The binder covered a mostly helical surface of a PIN domain-containing protein from Cyanophyceae, where exposed aromatic and aliphatic side chains lay among several glutamates and short loops. All structures and binding effects were computed rather than measured, and may be in error.

Target sequence: MDTHCWLWWFSQPELLSEEAIACIVDEANEVWFSVASVWEMGIKVAIGKLPLPEPLDSYISSRMVQLGARSLDISVNHAIQAAALPLHHRDPFDRLLIAQAQIENMTIVTADNMFSQYQDISILWAANS

Starting minibinder, 78 residues: MSEAEREFFKVLQALVNIYLKTYGPGNGEARRRILRIREESIAYYRRNLHLTNRDLLRYAYRRLKALGDEVEAQRRRQ

This is the structural model for those sequences.
Amino acid sequence: MDTHCWLWWFSQPELLSEEAIACIVDEANEVWFSVASVWEMGIKVAIGKLPLPEPLDSYISSRMVQLGARSLDISVNHAIQAAALPLHHRDPFDRLLIAQAQIENMTIVTADNMFSQYQDISILWAANS
Amino acid sequence: MSEAEREFFKVLQALVNIYLKTYGPGNGEARRRILRIREESIAYYRRNLHLTNRDLLRYAYRRLKALGDEVEAQRRRQ
């Protein structure tokens, strides 16, 4: 299961719910990191909006090892479905995550209420209520 | 300290704070046990640098979860 909120894990874990932390550490779960999130991070680093303690490639690779995470590639089907989503959420990276979760039957860990407006996704709420 | 160690401590402390908020008020024994688990988890980290942060945090979480279940069972008996 892949989440856009895994950035909180490494930078602001105080924002994570117990349920999100439990899901991520559970050895029965596969943790996936979407290439869409890598791309979004790369853009934010390039424009100076995301300070990292090291270059992006080593940051990603080391944290994937630390979580036992796998990367989730973007397929043609992911891109087509993301483009066809209802326009509740306009962020192209979040639309890719939604499409990937729908197609791959994955749970999205998120605090963004807009994700709940989409059908056929499982959501685990990342923030404490 | 390394970035990996810093990141471990941040997540560990986030878990500990959740359990302190939930089970600590009015229960000094639960509070002491939660803080002991934190200290033991740090020591476990330092003895097991070959393990991933995920593995090390799973160790801490399992112990916190077991304590939480015990406190919940006590509350049902009261």

Binder helix 1 ran along the target from Trp9 and Phe10, past Pro13, to Glu18 and Ile21. Helix 3 and the loop before it covered the adjoining target surface around Val25, Glu27 and Gln66. Each design was made from, and compared with, the best sequence so far, called the parent sequence.

Once Glu7Gln+Tyr19Phe was introduced, predicted binding became far weaker. In helix 1 of the parent sequence, Glu7 had rested against target Phe10 and formed a salt bridge with Arg63, while Tyr19 had hydrogen-bonded to target Glu18. The substitutions kept both shapes but removed a charge and a hydroxyl group, and the design could not be placed reliably on the target. Either loss may have been responsible.

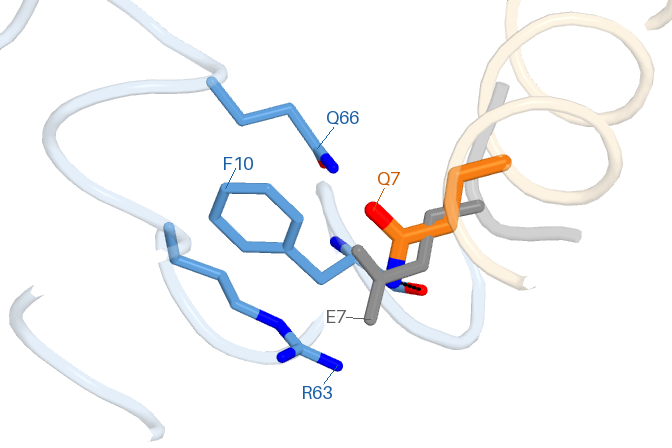
Glu7Gln near target Phe10, Arg63 and Gln66, with the old side chain in gray, the new one in orange and target residues in blue. Here and below, any dashes link polar atoms that lie close in one sampled model; the discussion ignores those that don't recur across predictions.

With Ala14Gly in place, the modelled binder engaged the target far less well than the parent sequence did. The methyl group of Ala14, in helix 1, had sat against target Pro13. Glycine lacks that group and makes a helix more flexible, and both effects could have contributed.

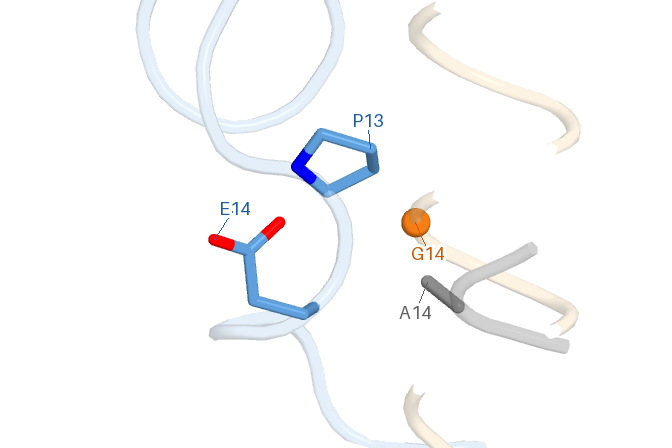
Ala14Gly beside target Pro13 and Glu14.

According to the prediction, the Tyr19Phe+Arg62Met design bound less well than the parent sequence. Tyr19 had donated a hydrogen bond to target Glu18, and Arg62 in helix 3 had paired with target Glu27. Neither nonpolar replacement could offer a carboxylate the same interaction, although their separate costs remained unknown.

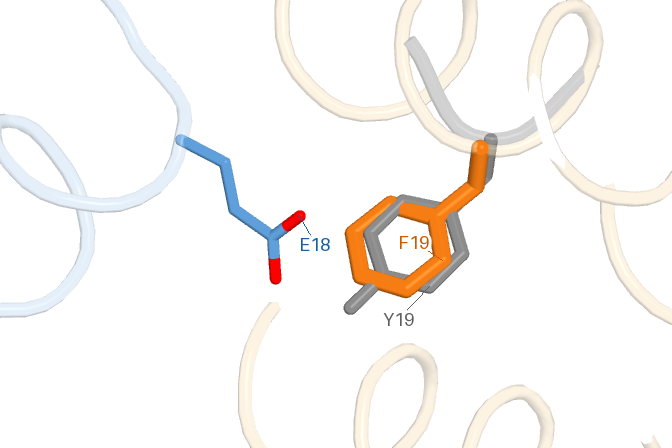
Tyr19Phe beside target Glu18.

After Glu7Arg, the binder was predicted to hold the target far more loosely than the parent sequence. A positive side chain replaced the acidic partner of target Arg63, plausibly turning attraction into repulsion. No dependable bound structure emerged to confirm this.

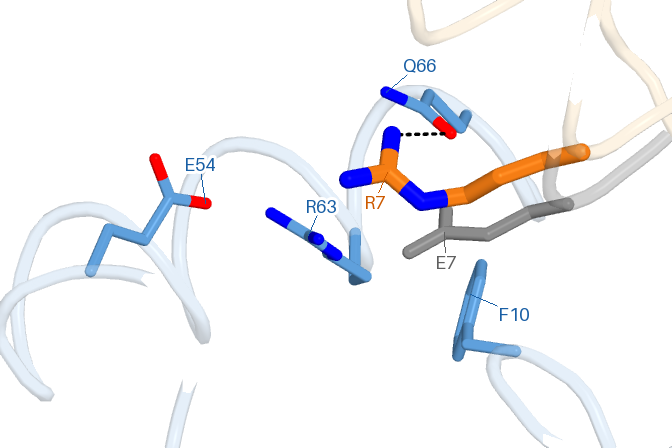
Glu7Arg with target Phe10, Glu54, Arg63 and Gln66.

The Arg58Lys design was expected to bind far less strongly. In helix 3, Arg58 had lain against target Val25 and Glu27, hydrogen-bonding to the backbone of the former and forming a salt bridge with the latter. Lysine kept the charge, which suggested that the site also depended on the reach and multiple hydrogen-bond donors of arginine.

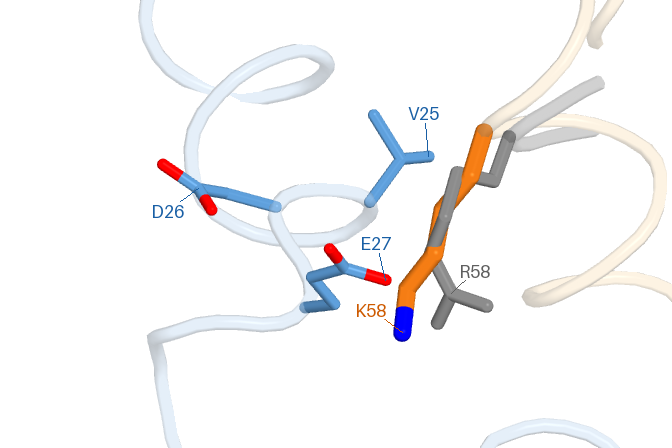
Arg58Lys beside target Val25, Asp26 and Glu27.

In a word, the predicted effect of Glu7Arg+Ala14Glu was harmful, and strongly so. The design repeated the charge reversal opposite target Arg63 and put a larger, charged residue where alanine had met target Pro13. Because Glu7Arg alone had already caused a large loss, the result said little about Ala14Glu.

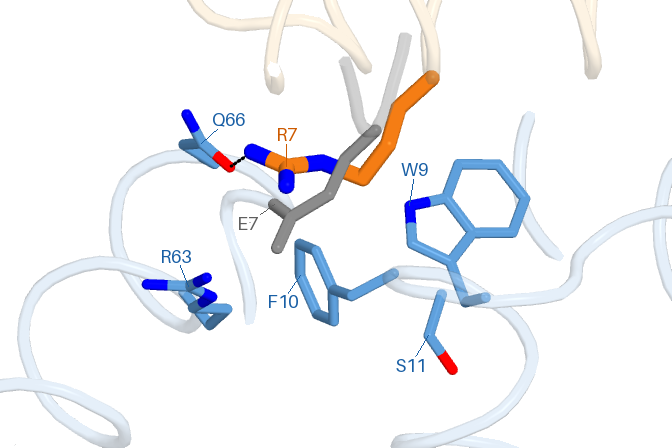
Glu7Arg with target Trp9, Phe10, Ser11, Arg63 and Gln66.

Once Glu7Gln+Tyr61Lys was introduced, the design became a far weaker binder in the model. Glutamine could not reproduce the salt bridge to target Arg63, and lysine lacked the broad ring with which Tyr61, in helix 3, had covered target Glu18, Ala22 and Val25. The loss could not be assigned to either helix alone.

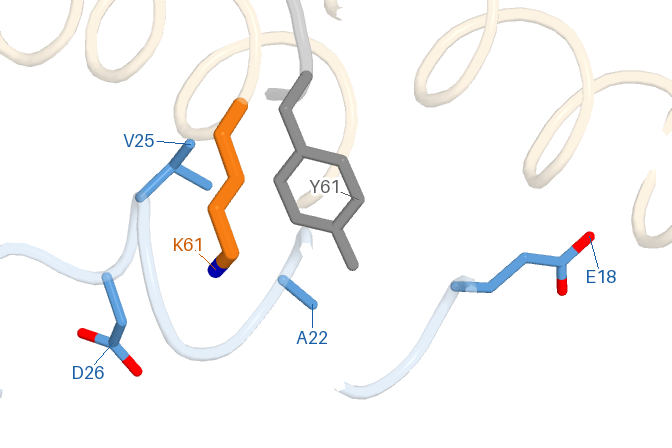
Tyr61Lys with target Glu18, Ala22, Val25 and Asp26.

With Arg58Ala in place, predicted engagement of the target was poorer than for the parent sequence. Alanine could supply neither the hydrogen bond to target Val25 nor the salt bridge to Glu27. The penalty was nevertheless smaller than with lysine, a difference that the contacts did not explain.

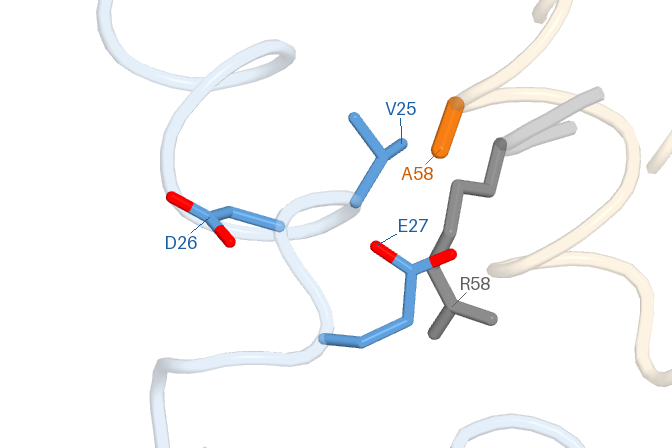
Arg58Ala beside target Val25, Asp26 and Glu27.

According to the prediction, Leu15Tyr+Arg54Pro bound far less well than the parent sequence. Leu15 in helix 1 had contacted target Ile21. Arg54, near the start of helix 3, had hydrogen-bonded to the backbone of target Ile24, Asp26 and Asn29, and through its own backbone to that of Gln66. Proline lacks both the guanidinium group and an amide hydrogen, and tyrosine may have crowded target Ile21, so either substitution could have disrupted the fit.

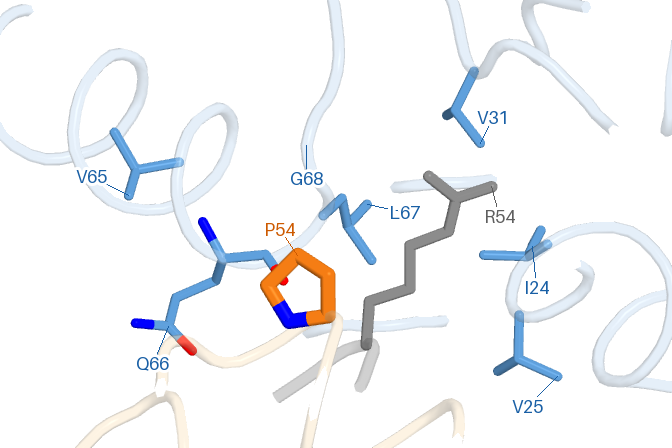
Arg54Pro, overlaid on the bound parent sequence, with target Ile24, Val25, Gln66 and Leu67.

After Glu3Trp+Arg58Asn, the computed hold on the target was looser than that of the parent sequence. Glu3, early in helix 1, had only grazed target Pro53 and Arg63, and the placement of the tryptophan was uncertain. Asparagine was probably too short to span target Val25 and Glu27 as Arg58 had, but its effect was not isolated.

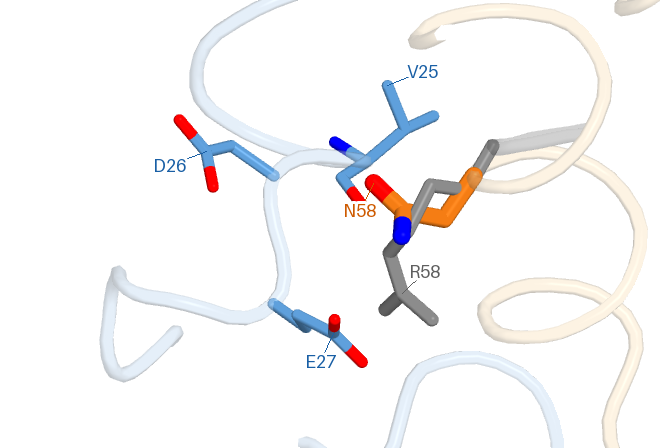
Arg58Asn beside target Val25, Asp26 and Glu27.

The Ile18Leu design was predicted to bind far less strongly. Binder Ile18, in helix 1, had leaned against target Glu18. Leucine has the same size and similar hydrophobicity but branches farther from the backbone, so shape may have mattered here. That contact alone did not account for so large a loss.

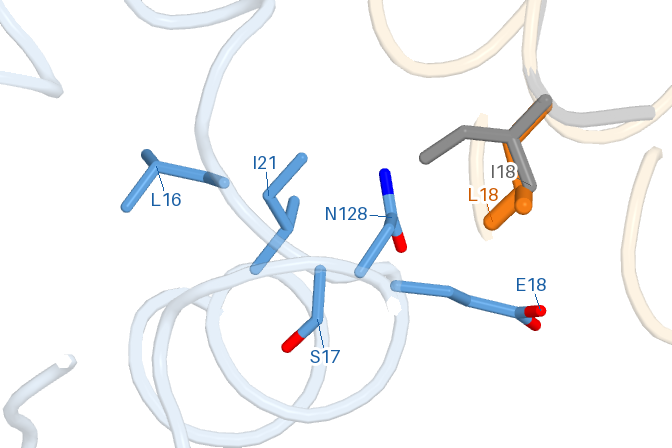
Ile18Leu, overlaid on the bound parent sequence, with target Leu16, Ser17, Glu18 and Ile21.

In a word, the predicted effect of Glu3Met was favorable. Whereas glutamate had only brushed target Pro53 and Arg63, methionine settled against Pro53. A flexible, nonpolar side chain probably suited the proline ring better than a carboxylate did, extending the interface at this end of helix 1. This design replaced the starting binder as the parent sequence.

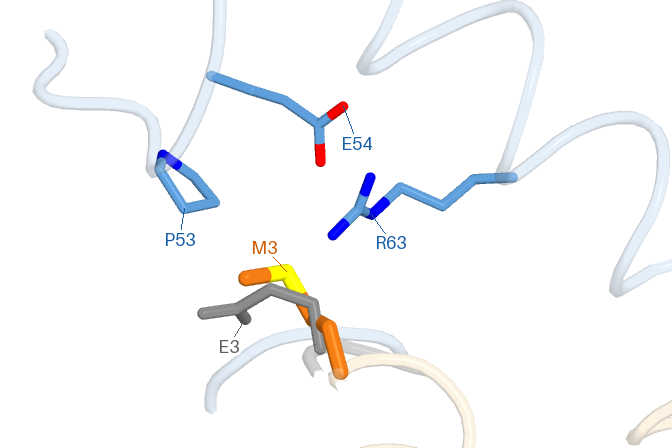
Glu3Met with target Pro53, Glu54 and Arg63.

Once Arg54Val was introduced, modelled binding became far weaker. Arg54 had rested on target Leu67 while bonding to the backbone of Ile24, Asp26 and Asn29. Valine, unlike proline, kept its amide hydrogen, yet no reliable complex was obtained. This pointed to a need for the long, hydrogen-bonding side chain itself.

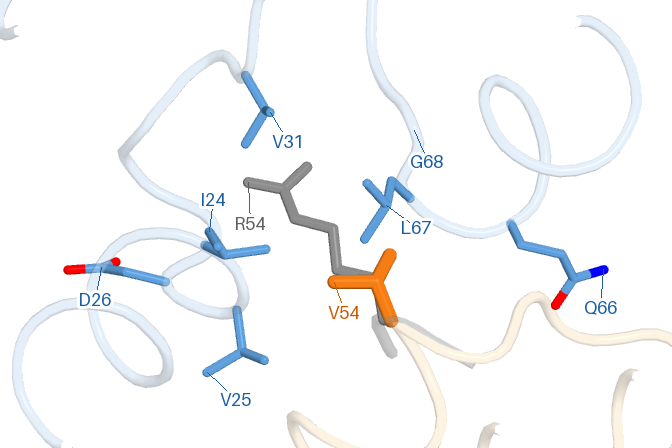
Arg54Val with target Ile24, Val25, Asp26, Gln66 and Leu67.

With Lys10Gly in place, the binder was predicted to engage the target better than the parent sequence. Lys10 in helix 1 had lain against target Pro13, whereas glycine scarcely reached it. The contacts did not explain the gain, although the long lysine may have been costly to accommodate. The substitution was carried forward with Glu3Met.

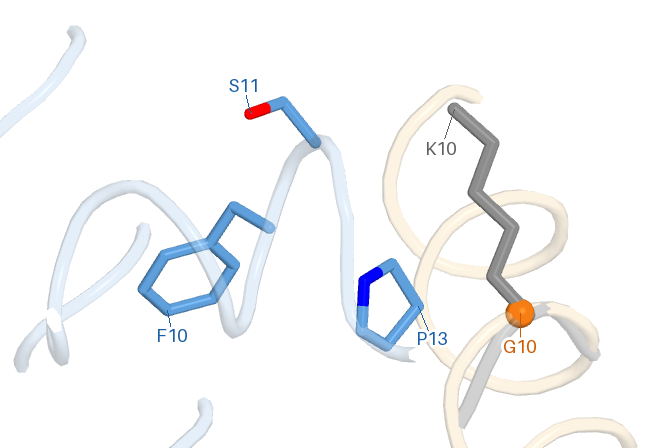
Lys10Gly with target Phe10, Ser11 and Pro13.

According to the prediction, Phe9Leu+Thr22Lys bound better than the parent sequence. Neither helix 1 position had made a persistent target contact, and Leu9 still made none. Lys22, however, formed a salt bridge with target Glu18, and binder Tyr61 gained a hydrogen bond to the same residue. Fuller pairing of this glutamate was a plausible cause, but a contribution from Leu9 could not be excluded. Both substitutions entered the parent sequence.

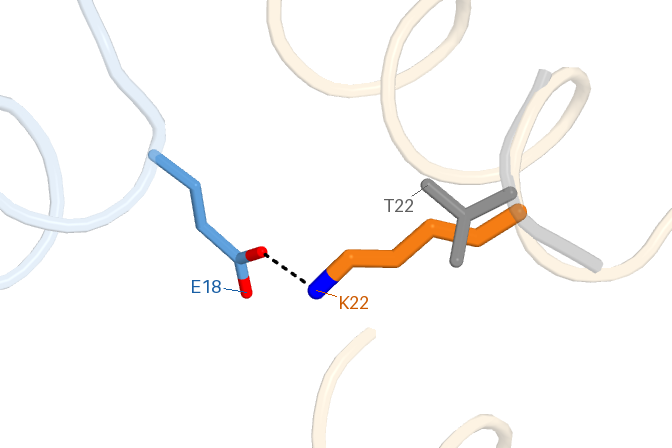
Thr22Lys beside target Glu18.

After Ala4Leu+Ala14Glu, the binder was expected to hold the target far more loosely than the parent sequence. Both helix 1 positions nonetheless gained contact: Leu4 rested on target Gln66, which alanine had hardly reached, and binder Glu14 met target Glu14 as well as Pro13. Repulsion between the glutamates, or crowding by either larger residue, may have outweighed the added contact. Neither substitution was kept.

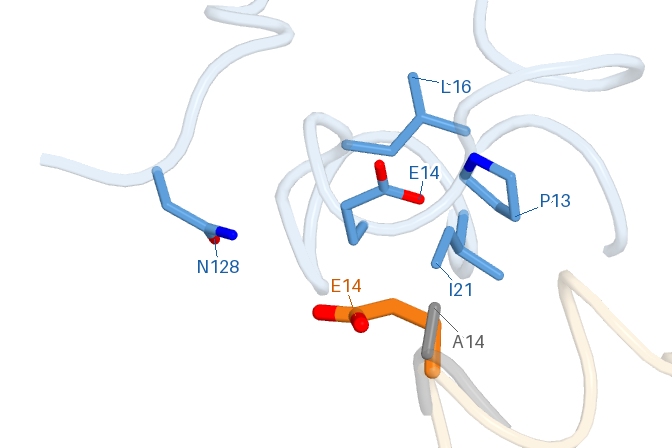
Ala14Glu with target Pro13, Glu14, Leu16 and Ile21.

The best design overall carried Glu3Met+Phe9Leu+Lys10Gly+Thr22Lys. Its interface was modelled with confidence, and its predicted binding was far better than that of the starting binder.

Final sequence: MSMAEREFLGVLQALVNIYLKKYGPGNGEARRRILRIREESIAYYRRNLHLTNRDLLRYAYRRLKALGDEVEAQRRRQ

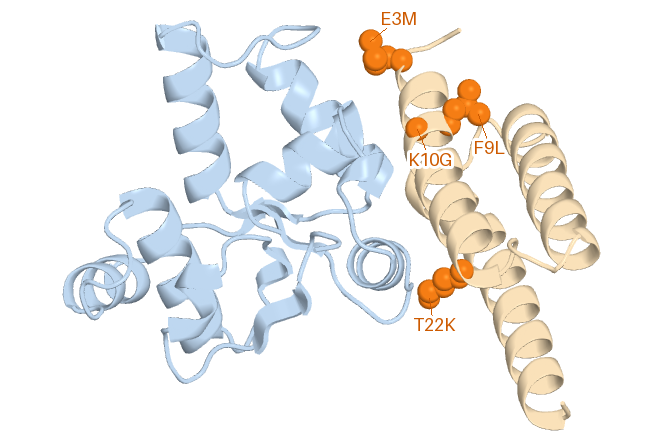
The whole final complex, with the target in pale blue, the binder in pale orange and side chains that differ from the start as orange spheres.

Taken together, the predictions favored a nonpolar center bordered by well-matched polar groups. In the center, binder Val11, Leu15 and Leu57 together covered target Trp9, Pro13 and Ile21. Single substitutions supported alanine at binder position 14, isoleucine at 18, methionine over glutamate at 3, and glycine over lysine at 10. They also supported glutamate at 7, facing target Arg63, and arginine at both 54 and 58, where the side chains reached the target backbone. Binder Tyr19, Lys22 and Tyr61 around target Glu18, and Arg62 opposite target Glu27, completed the preferred arrangement, although these positions were changed only in pairs of substitutions.

The predictions disfavored a positive charge opposite target Arg63, removal of polar partners from the target's glutamates, and every tested replacement of binder Arg54 or Arg58. Glycine at binder position 14 fared poorly, as did both designs with glutamate there. Even Arg58Lys and Ile18Leu carried large predicted penalties, suggesting that this surface selected for side-chain shape as well as charge and hydrophobicity.